# Reading an antibody interface on a WYL domain-containing protein

The starting design is an antibody Fv set against a WYL domain-containing protein from an unclassified Streptomyces. The target sequence shown may be a single domain of that protein.

Target: MIRTLRTARRSLRAALAAGRHMVSAAISAHHRLLVRLLAAADTGAVVRIRYQDQHGTVSVRDISPHTLRPTNAGDITVRAFDWRDGEDTTFRTDRIQLAA

Starting design: VH: DVQLQESGPSLVKPSQTLSLTCSVTGDSITNGLWSWIRKFPGNRLEYMGYVDAFGDTDYNPSLKSRISITRDTSKNQYYLDLNSVTTEDTATYYCANLPPFYWGQGTLVTVSA VL: DIVLTQSPATLSVTPGNSVSLSCRASQSVYKAFHWYQQKSHESPRLLIKFINKLESGIPSRFSGSGSGTDFTLSINSVETEDFGMYFCQQGSDFPPTFGGGTKLEIK

Modelled complex:
Amino acid sequence: MIRTLRTARRSLRAALAAGRHMVSAAISAHHRLLVRLLAAADTGAVVRIRYQDQHGTVSVRDISPHTLRPTNAGDITVRAFDWRDGEDTTFRTDRIQLAA
Amino acid sequence: DVQLQESGPSLVKPSQTLSLTCSVTGDSITNGLWSWIRKFPGNRLEYMGYVDAFGDTDYNPSLKSRISITRDTSKNQYYLDLNSVTTEDTATYYCANLPPFYWGQGTLVTVSA
Amino acid sequence: DIVLTQSPATLSVTPGNSVSLSCRASQSVYKAFHWYQQKSHESPRLLIKFINKLESGIPSRFSGSGSGTDFTLSINSVETEDFGMYFCQQGSDFPPTFGGGTKLEIK
Repeated sequence: MIRTLRTARRSLRAALAAGRHMVSAAISAHHRLLVRLLAAADTGAVVRIRYQDQHGTVSVRDISPHTLRPTNAGDITVRAFDWRDGEDTTFRTDRIQLAA
Repeated sequence: DVQLQESGPSLVKPSQTLSLTCSVTGDSITNGLWSWIRKFPGNRLEYMGYVDAFGDTDYNPSLKSRISITRDTSKNQYYLDLNSVTTEDTATYYCANLPPFYWGQGTLVTVSA
Repeated sequence: DIVLTQSPATLSVTPGNSVSLSCRASQSVYKAFHWYQQKSHESPRLLIKFINKLESGIPSRFSGSGSGTDFTLSINSVETEDFGMYFCQQGSDFPPTFGGGTKLEIK
């Protein structure tokens, strides 16, 4: 009984640590994305992104960011030239992952 | 006004590593997708890979085990290393920024014993 | 990879006549479709970007059209400086790919 309880506690701690690591990694990835988009807007860099649209479709885009703006809902969007479609487009940054 | 210029050997022996330099003027290599493209005899063009503004790379799967693209931002240069070359790697090699649409002049590299 | 198939491989034309070059993609490339000219011993020169947008400095006798998978480069009244190789390129998917080229030569 004592060994079974120690095993259960150890398994629970491992699951909680894995969950915190995954959340921290997701926050770190989003922060890194915002830093890179801001830097690209300042320098004129082209950034390759993976974008999930409102229908769940994933595509890879090369974008030249212009500006980042918060929305009234608290999301952050980026206005950028989209090298796939040859025009400026607004992307929700919560739907972006860095490709590569 | 952006200019790209390739430099390196014009002759490489089979099994050696082909190493080229691209020197960029008129823009910083922190501002794009800095690429290598080659044109074979017979006019076939092949995109080889890139290094981006943040130092991350991606390669054509056909070359993934043999290719390395690196950069030196202090010299505003980026580099191609292609390992274990054969005569089939004989081509004109271009550095390029795609997008946008900048090309170097190209350099012919012959792989011959 | 997206395959781009150019036709014809060679096109002979008398200066002053008009021509059309074809490029077909194995799948949709959206608007990331571009045309280049390449003369002997030169780098590729961008002519048309995003299907139909003429690059700055390119003569208006060049035009591009098409959508989806079928694309055309048109040259109205070919001039002697137009002879050389023409390549199509897609930038919609990685790796970017190129067509096999069309050689435009004097008849």

Residues are numbered sequentially along each chain, without a standard antibody scheme. Every structure and binding outcome here comes from a model's prediction, and none is measured.

The heavy chain lies against a target helix carrying R36 and T43, and against the adjoining V46, V47 and R48. Its CDR-H3 reaches target D62 and W83. The light chain meets target F81 and the stretch from W83 to G86, through both side-chain packing and backbone hydrogen bonds.

Each candidate carries one mutation and is compared with the parent sequence, meaning the best design up to that point.

## Nonpolar contacts across the site

What does heavy-chain L33W do in CDR-H1?

Result: Predicted affinity decreases sharply. The leucine packs against target V46, whereas with tryptophan the model finds no reliable pose. The broad, rigid indole may be too bulky for this spot, though there are no dependable new contacts to confirm that.

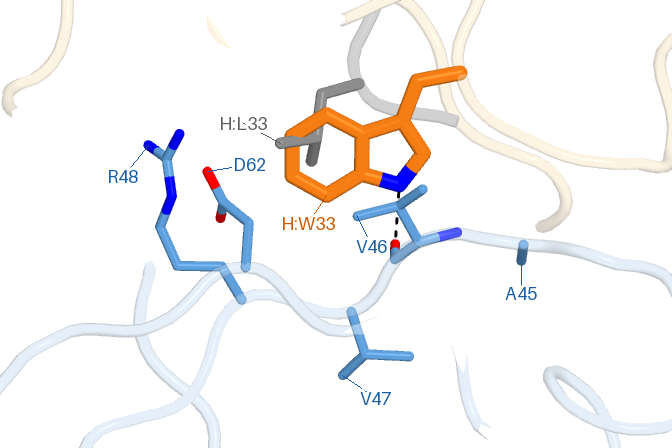
Heavy-chain L33W near target V46, R48 and D62, with the old side chain gray, the new one orange and target residues blue. Only one of the repeated predictions is pictured each time, with dashes for its possible hydrogen bonds; a bond that most other predictions lack is treated as absent in the text.

How does light-chain F50T, in CDR-L2, affect the design?

Result: There is a large decrease in predicted affinity. The phenylalanine rests against target F81, W83 and G86, and the threonine candidate cannot be placed with confidence. A short, polar side chain probably cannot cover this aromatic patch.

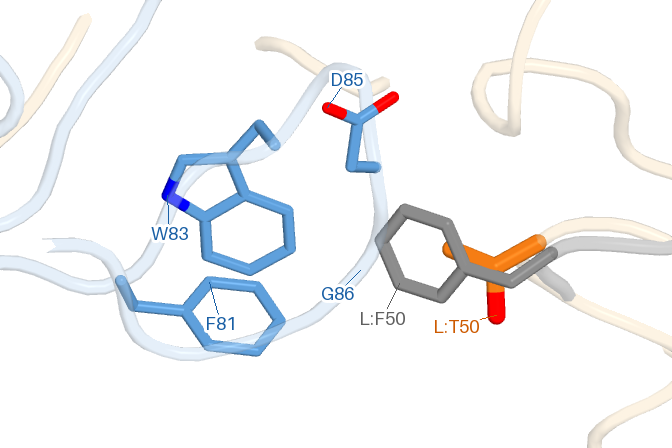
Light-chain F50T, overlaid on the parent's pose, with target F81, W83, D85 and G86.

What follows from heavy-chain F54P in CDR-H2?

Result: Predicted affinity decreases greatly. F54 lies against target R36 and V47, a good setting for a flat ring that can meet both an arginine and a nonpolar side chain. With proline, the binding pose becomes uncertain. Loss of the aromatic ring, a constrained loop backbone, or both could be responsible.

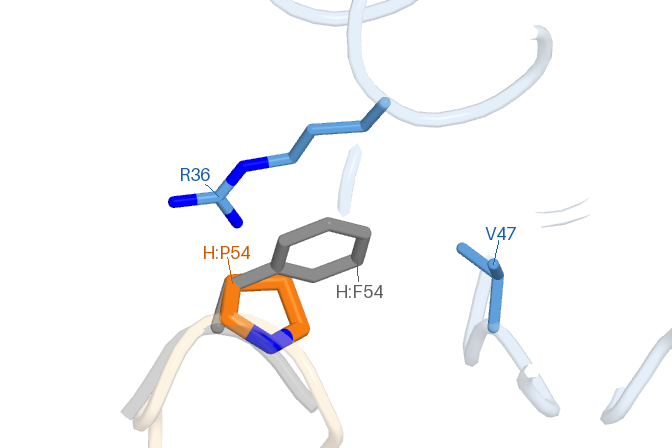
Heavy-chain F54P, overlaid on the parent's pose, with target R36 and V47.

How does heavy-chain L33P compare with the parent sequence?

Result: Predicted affinity is about the same. Proline keeps leucine's contact with target V46, and heavy-chain G32 gains a backbone hydrogen bond to that residue. Meanwhile, heavy-chain N31 loses a hydrogen bond to target T43, heavy-chain P99 leaves target D62, and heavy-chain P100 leaves target W83. These shifts seem to balance, and the starting design remains the parent sequence.

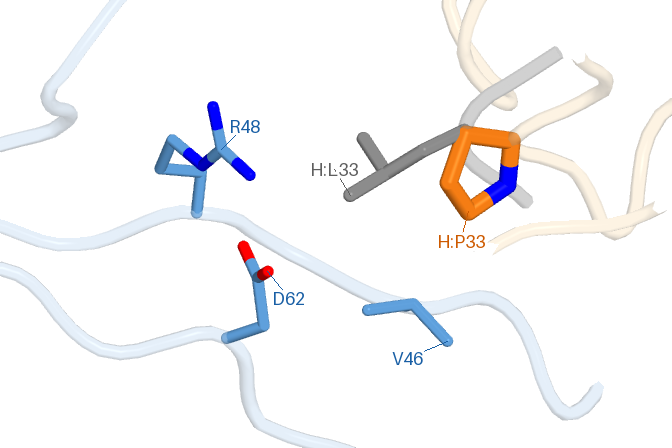
Heavy-chain L33P beside target V46, R48 and D62.

## CDR-H3 and CDR-H1 beside target V46

What happens with heavy-chain P99H in CDR-H3?

Result: Predicted affinity increases substantially. Proline packs against target D62 and W83. Histidine keeps those contacts, reaches target V46 and forms a hydrogen bond to D62. Its ring offers both a flat packing surface and a hydrogen-bond donor, which plausibly suits an acid set among nonpolar neighbours.

Elsewhere, light-chain F94 gains contact with target R48, while heavy-chain N31 loses a hydrogen bond and packing with target T43, and heavy-chain P100 leaves target W83. P99H is carried forward into the new parent sequence.

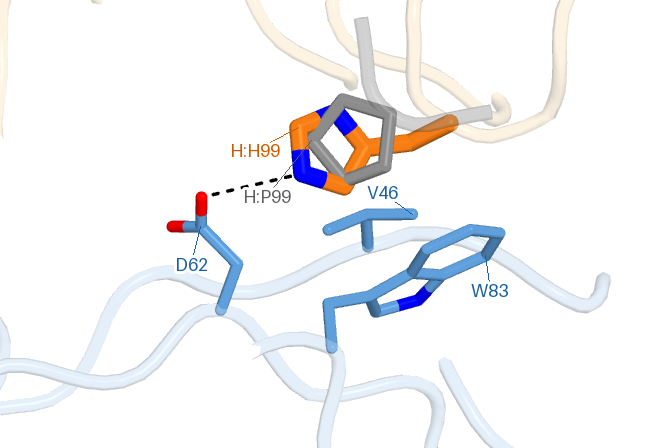
Heavy-chain P99H among target V46, D62 and W83.

What is the effect of heavy-chain G32N in CDR-H1?

Result: Predicted affinity decreases. The glycine has no steady contact with the target, and asparagine only grazes target V46. These contacts do not explain the decline. Glycine may permit a loop shape that asparagine accommodates less easily.

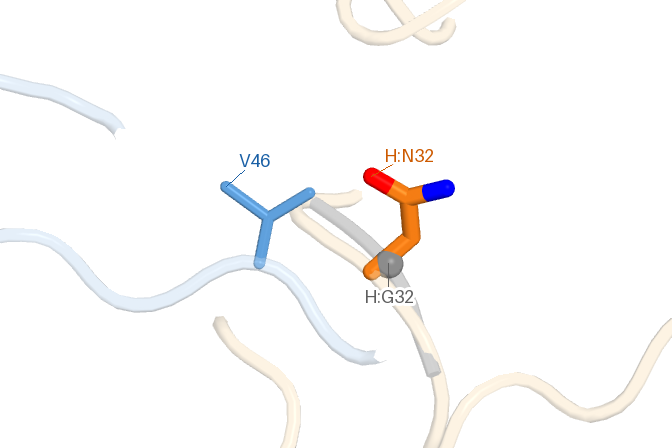
Heavy-chain G32N next to target V46.

## The light chain along the target's W83 loop

Does light-chain K31R, in CDR-L1, change the prediction?

Result: Predicted affinity holds roughly steady. Lysine and arginine both make a backbone-to-backbone hydrogen bond with target R84 and both pack against target D85. That bond needs no particular side chain, so these long, basic residues appear interchangeable. The parent sequence keeps its lysine.

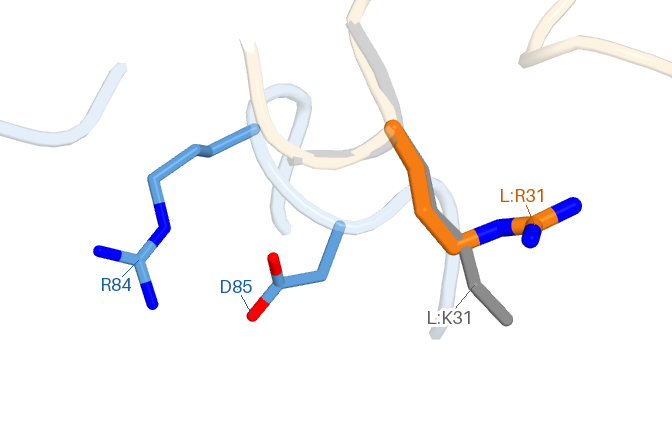
Light-chain K31R with target R84 and D85.

How does the design respond to light-chain F50Y?

Result: The mutation brings a steep decrease in predicted affinity. Tyrosine still contacts target W83 and G86, and it adds packing against D85 and a hydrogen bond to the W83 backbone. However, it loses phenylalanine's contact with target F81. Light-chain K31 also loses its backbone bond to target R84, and heavy-chain P100 replaces heavy-chain F101 against target W83.

Accommodating the hydroxyl may shift the surrounding interface at a cost the new bond cannot repay. Taken with F50T, this suggests a need for a ring that is both aromatic and nonpolar.

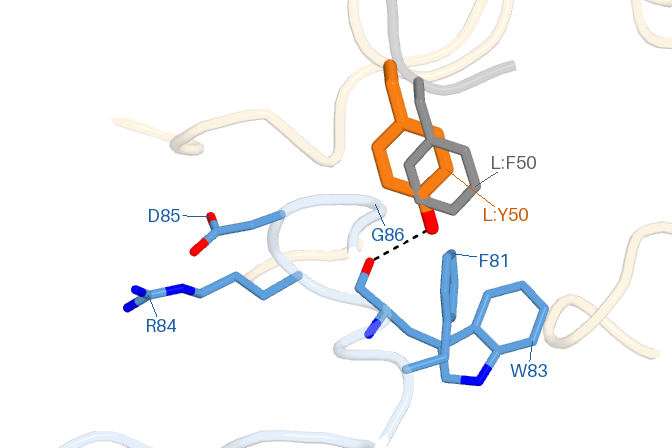
Light-chain F50Y with target F81, W83, R84, D85 and G86.

## Heavy-chain loops facing target R36, D62 and W83

What comes of heavy-chain L33R?

Result: Predicted affinity increases. Arginine preserves leucine's packing against target V46 and adds a salt bridge to target D62. It seems to do double duty, with its hydrocarbon stem along the valine and its charged tip at the aspartate. Heavy-chain N31 regains contact with target T43, while heavy-chain Y50 loses contact with target R48. L33R joins P99H in the parent sequence.

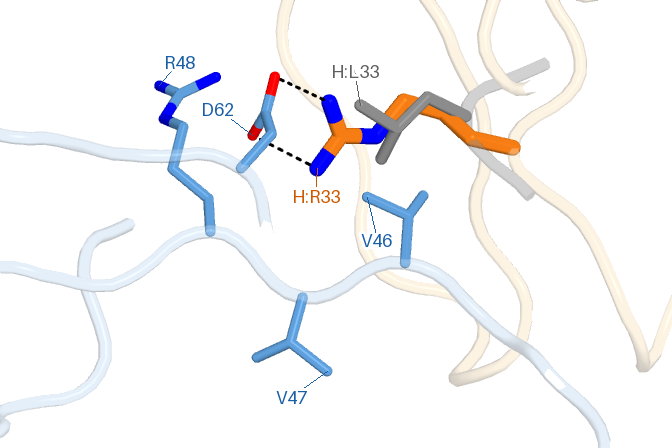
Heavy-chain L33R with target V46, V47, R48 and D62.

What does heavy-chain D56G do in CDR-H2?

Result: Little changes in predicted affinity. The aspartate forms a salt bridge with target R36, whereas glycine makes no lasting contact. Heavy-chain Y50 returns to target R48, and heavy-chain F54 loses contact with target V47. The bridge may be worth little overall, as is common for charge pairs that compete with water. D56 stays in the parent sequence.

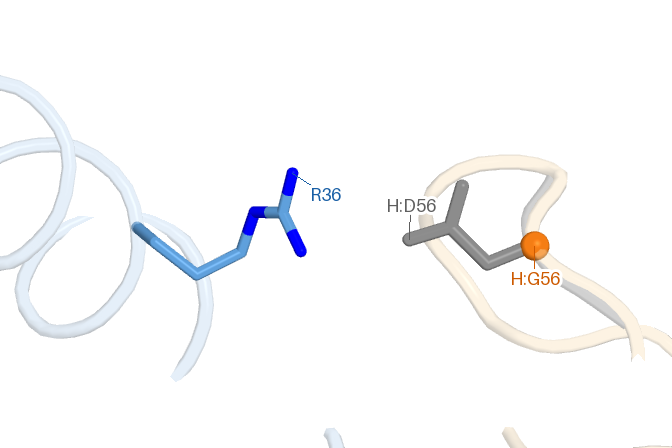
Heavy-chain D56G opposite target R36.

How does heavy-chain R33K fare?

Result: A decrease in predicted affinity follows. Lysine keeps the salt bridge to target D62 but lacks arginine's packing against target V46, and heavy-chain F101 loses contact with target W83. Charge alone therefore seems insufficient. Of the residues tried here, leucine and proline supply the packing, lysine supplies the bridge, and only arginine supplies both.

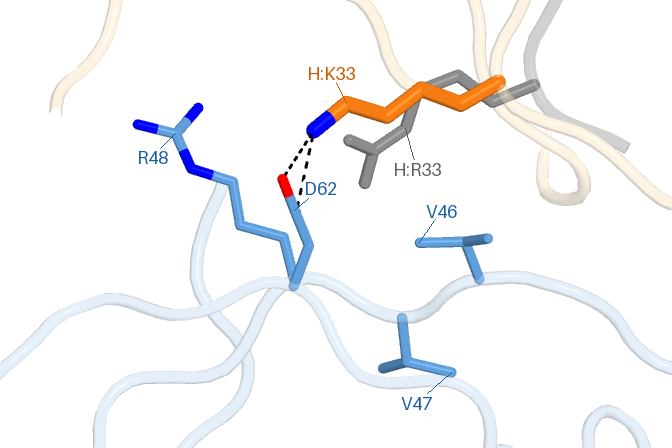
Heavy-chain R33K with target V46, V47, R48 and D62.

What is the outcome of heavy-chain H99R?

Result: Predicted affinity decreases markedly. Like histidine, arginine packs against target V46, D62 and W83, and a salt bridge replaces the hydrogen bond to D62. Heavy-chain R33, however, loses its packing against V46. The contacts only partly explain so large a drop. Arginines at both 33 and 99 may crowd and repel each other around the same aspartate.

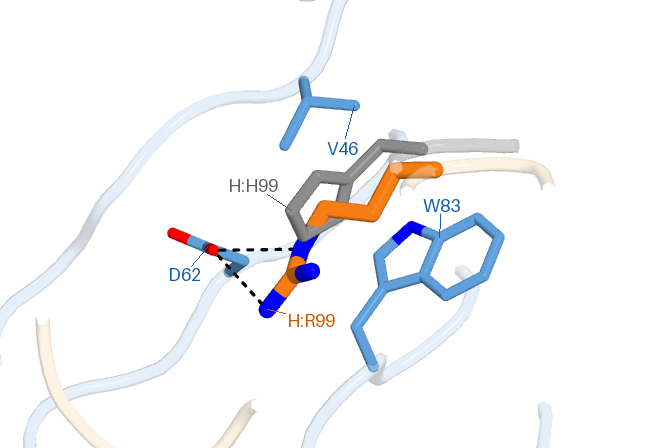
Heavy-chain H99R among target V46, D62 and W83.

What difference does heavy-chain F101V make in CDR-H3?

Result: Predicted affinity is essentially unchanged. Phenylalanine touches target W83, and the smaller valine makes no steady contact. This packing appears dispensable, perhaps because heavy-chain H99 and light-chain F50 also cover the tryptophan. The parent sequence retains F101.

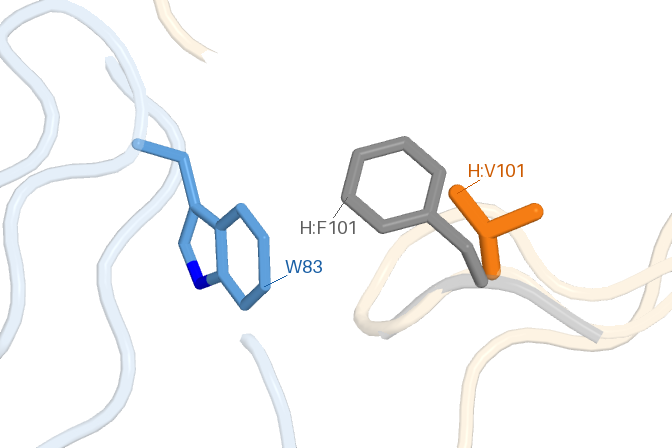
Heavy-chain F101V near target W83.

## Beside target A45 and R84

Where does heavy-chain A53K, in CDR-H2, take the design?

Result: Predicted affinity decreases by a wide margin. Alanine only brushes target A45. Lysine packs against target A39, T43 and A45 and hydrogen-bonds to T43, while neighbouring heavy-chain F54 loses contact with target V47. The added contacts may come at the price of pressing a charge against an uncharged surface and displacing F54.

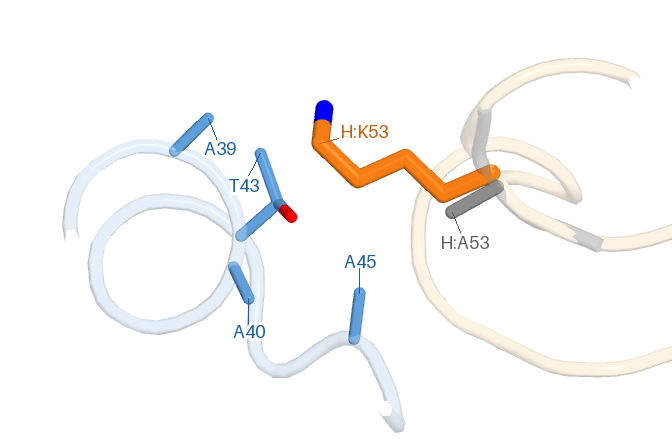
Heavy-chain A53K with target A39, A40, T43 and A45.

What happens with light-chain A32F in CDR-L1?

Result: The decrease in predicted affinity is large. Alanine packs against target R84 and shares a backbone-to-backbone hydrogen bond with it. With phenylalanine, no trustworthy pose emerges. The ring probably needs more room than this close approach of backbones allows.

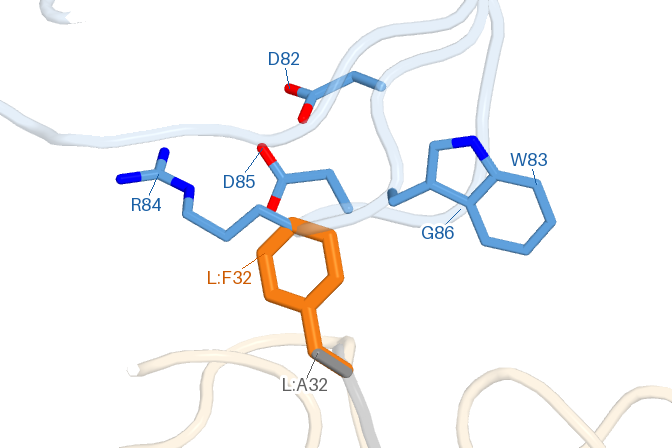
Light-chain A32F, overlaid on the parent's pose, with target D82, W83, R84, D85 and G86.

## The assembled interface

The best design overall carries heavy-chain P99H and L33R. Its predicted affinity is far higher than that of the starting design, and its interface is modelled with confidence.

Final design: VH: DVQLQESGPSLVKPSQTLSLTCSVTGDSITNGRWSWIRKFPGNRLEYMGYVDAFGDTDYNPSLKSRISITRDTSKNQYYLDLNSVTTEDTATYYCANLHPFYWGQGTLVTVSA VL: DIVLTQSPATLSVTPGNSVSLSCRASQSVYKAFHWYQQKSHESPRLLIKFINKLESGIPSRFSGSGSGTDFTLSINSVETEDFGMYFCQQGSDFPPTFGGGTKLEIK

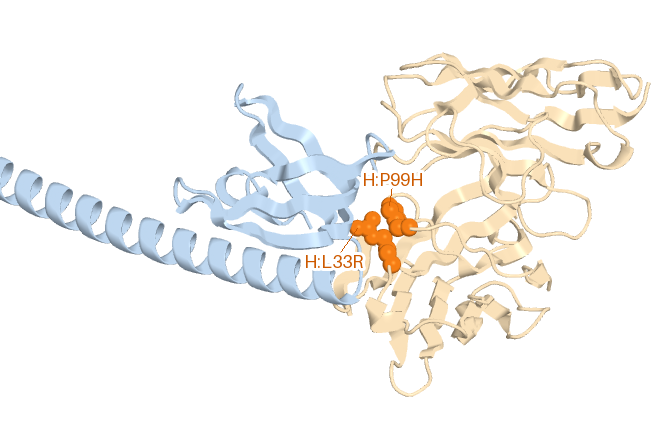
The whole final complex, with the target pale blue, the binder pale orange and the side chains that differ from the start as orange spheres.

## What this target wants from a binder

Around target V46, D62 and W83, the predictions favor side chains that combine packing with a polar bond to the aspartate: histidine at heavy-chain 99 and arginine at heavy-chain 33. They also favor phenylalanine at light-chain 50, against target F81, W83 and G86, and at heavy-chain 54, which in the final model meets target R36, A40, A45 and V47.

Small residues are favored at heavy-chain 32 and 53 and at light-chain 32, where backbone bonding to target R84 should be preserved. There is more latitude at light-chain 31, which accepts arginine, and at heavy-chain 56 and 101, where each side-chain contact can be given up with little predicted cost.

The predictions argue against tryptophan or lysine at heavy-chain 33, arginine at heavy-chain 99 alongside R33, proline at heavy-chain 54, and threonine or tyrosine at light-chain 50. Above all, they disfavor gaining a new bond at the expense of the packing that already holds the interface together.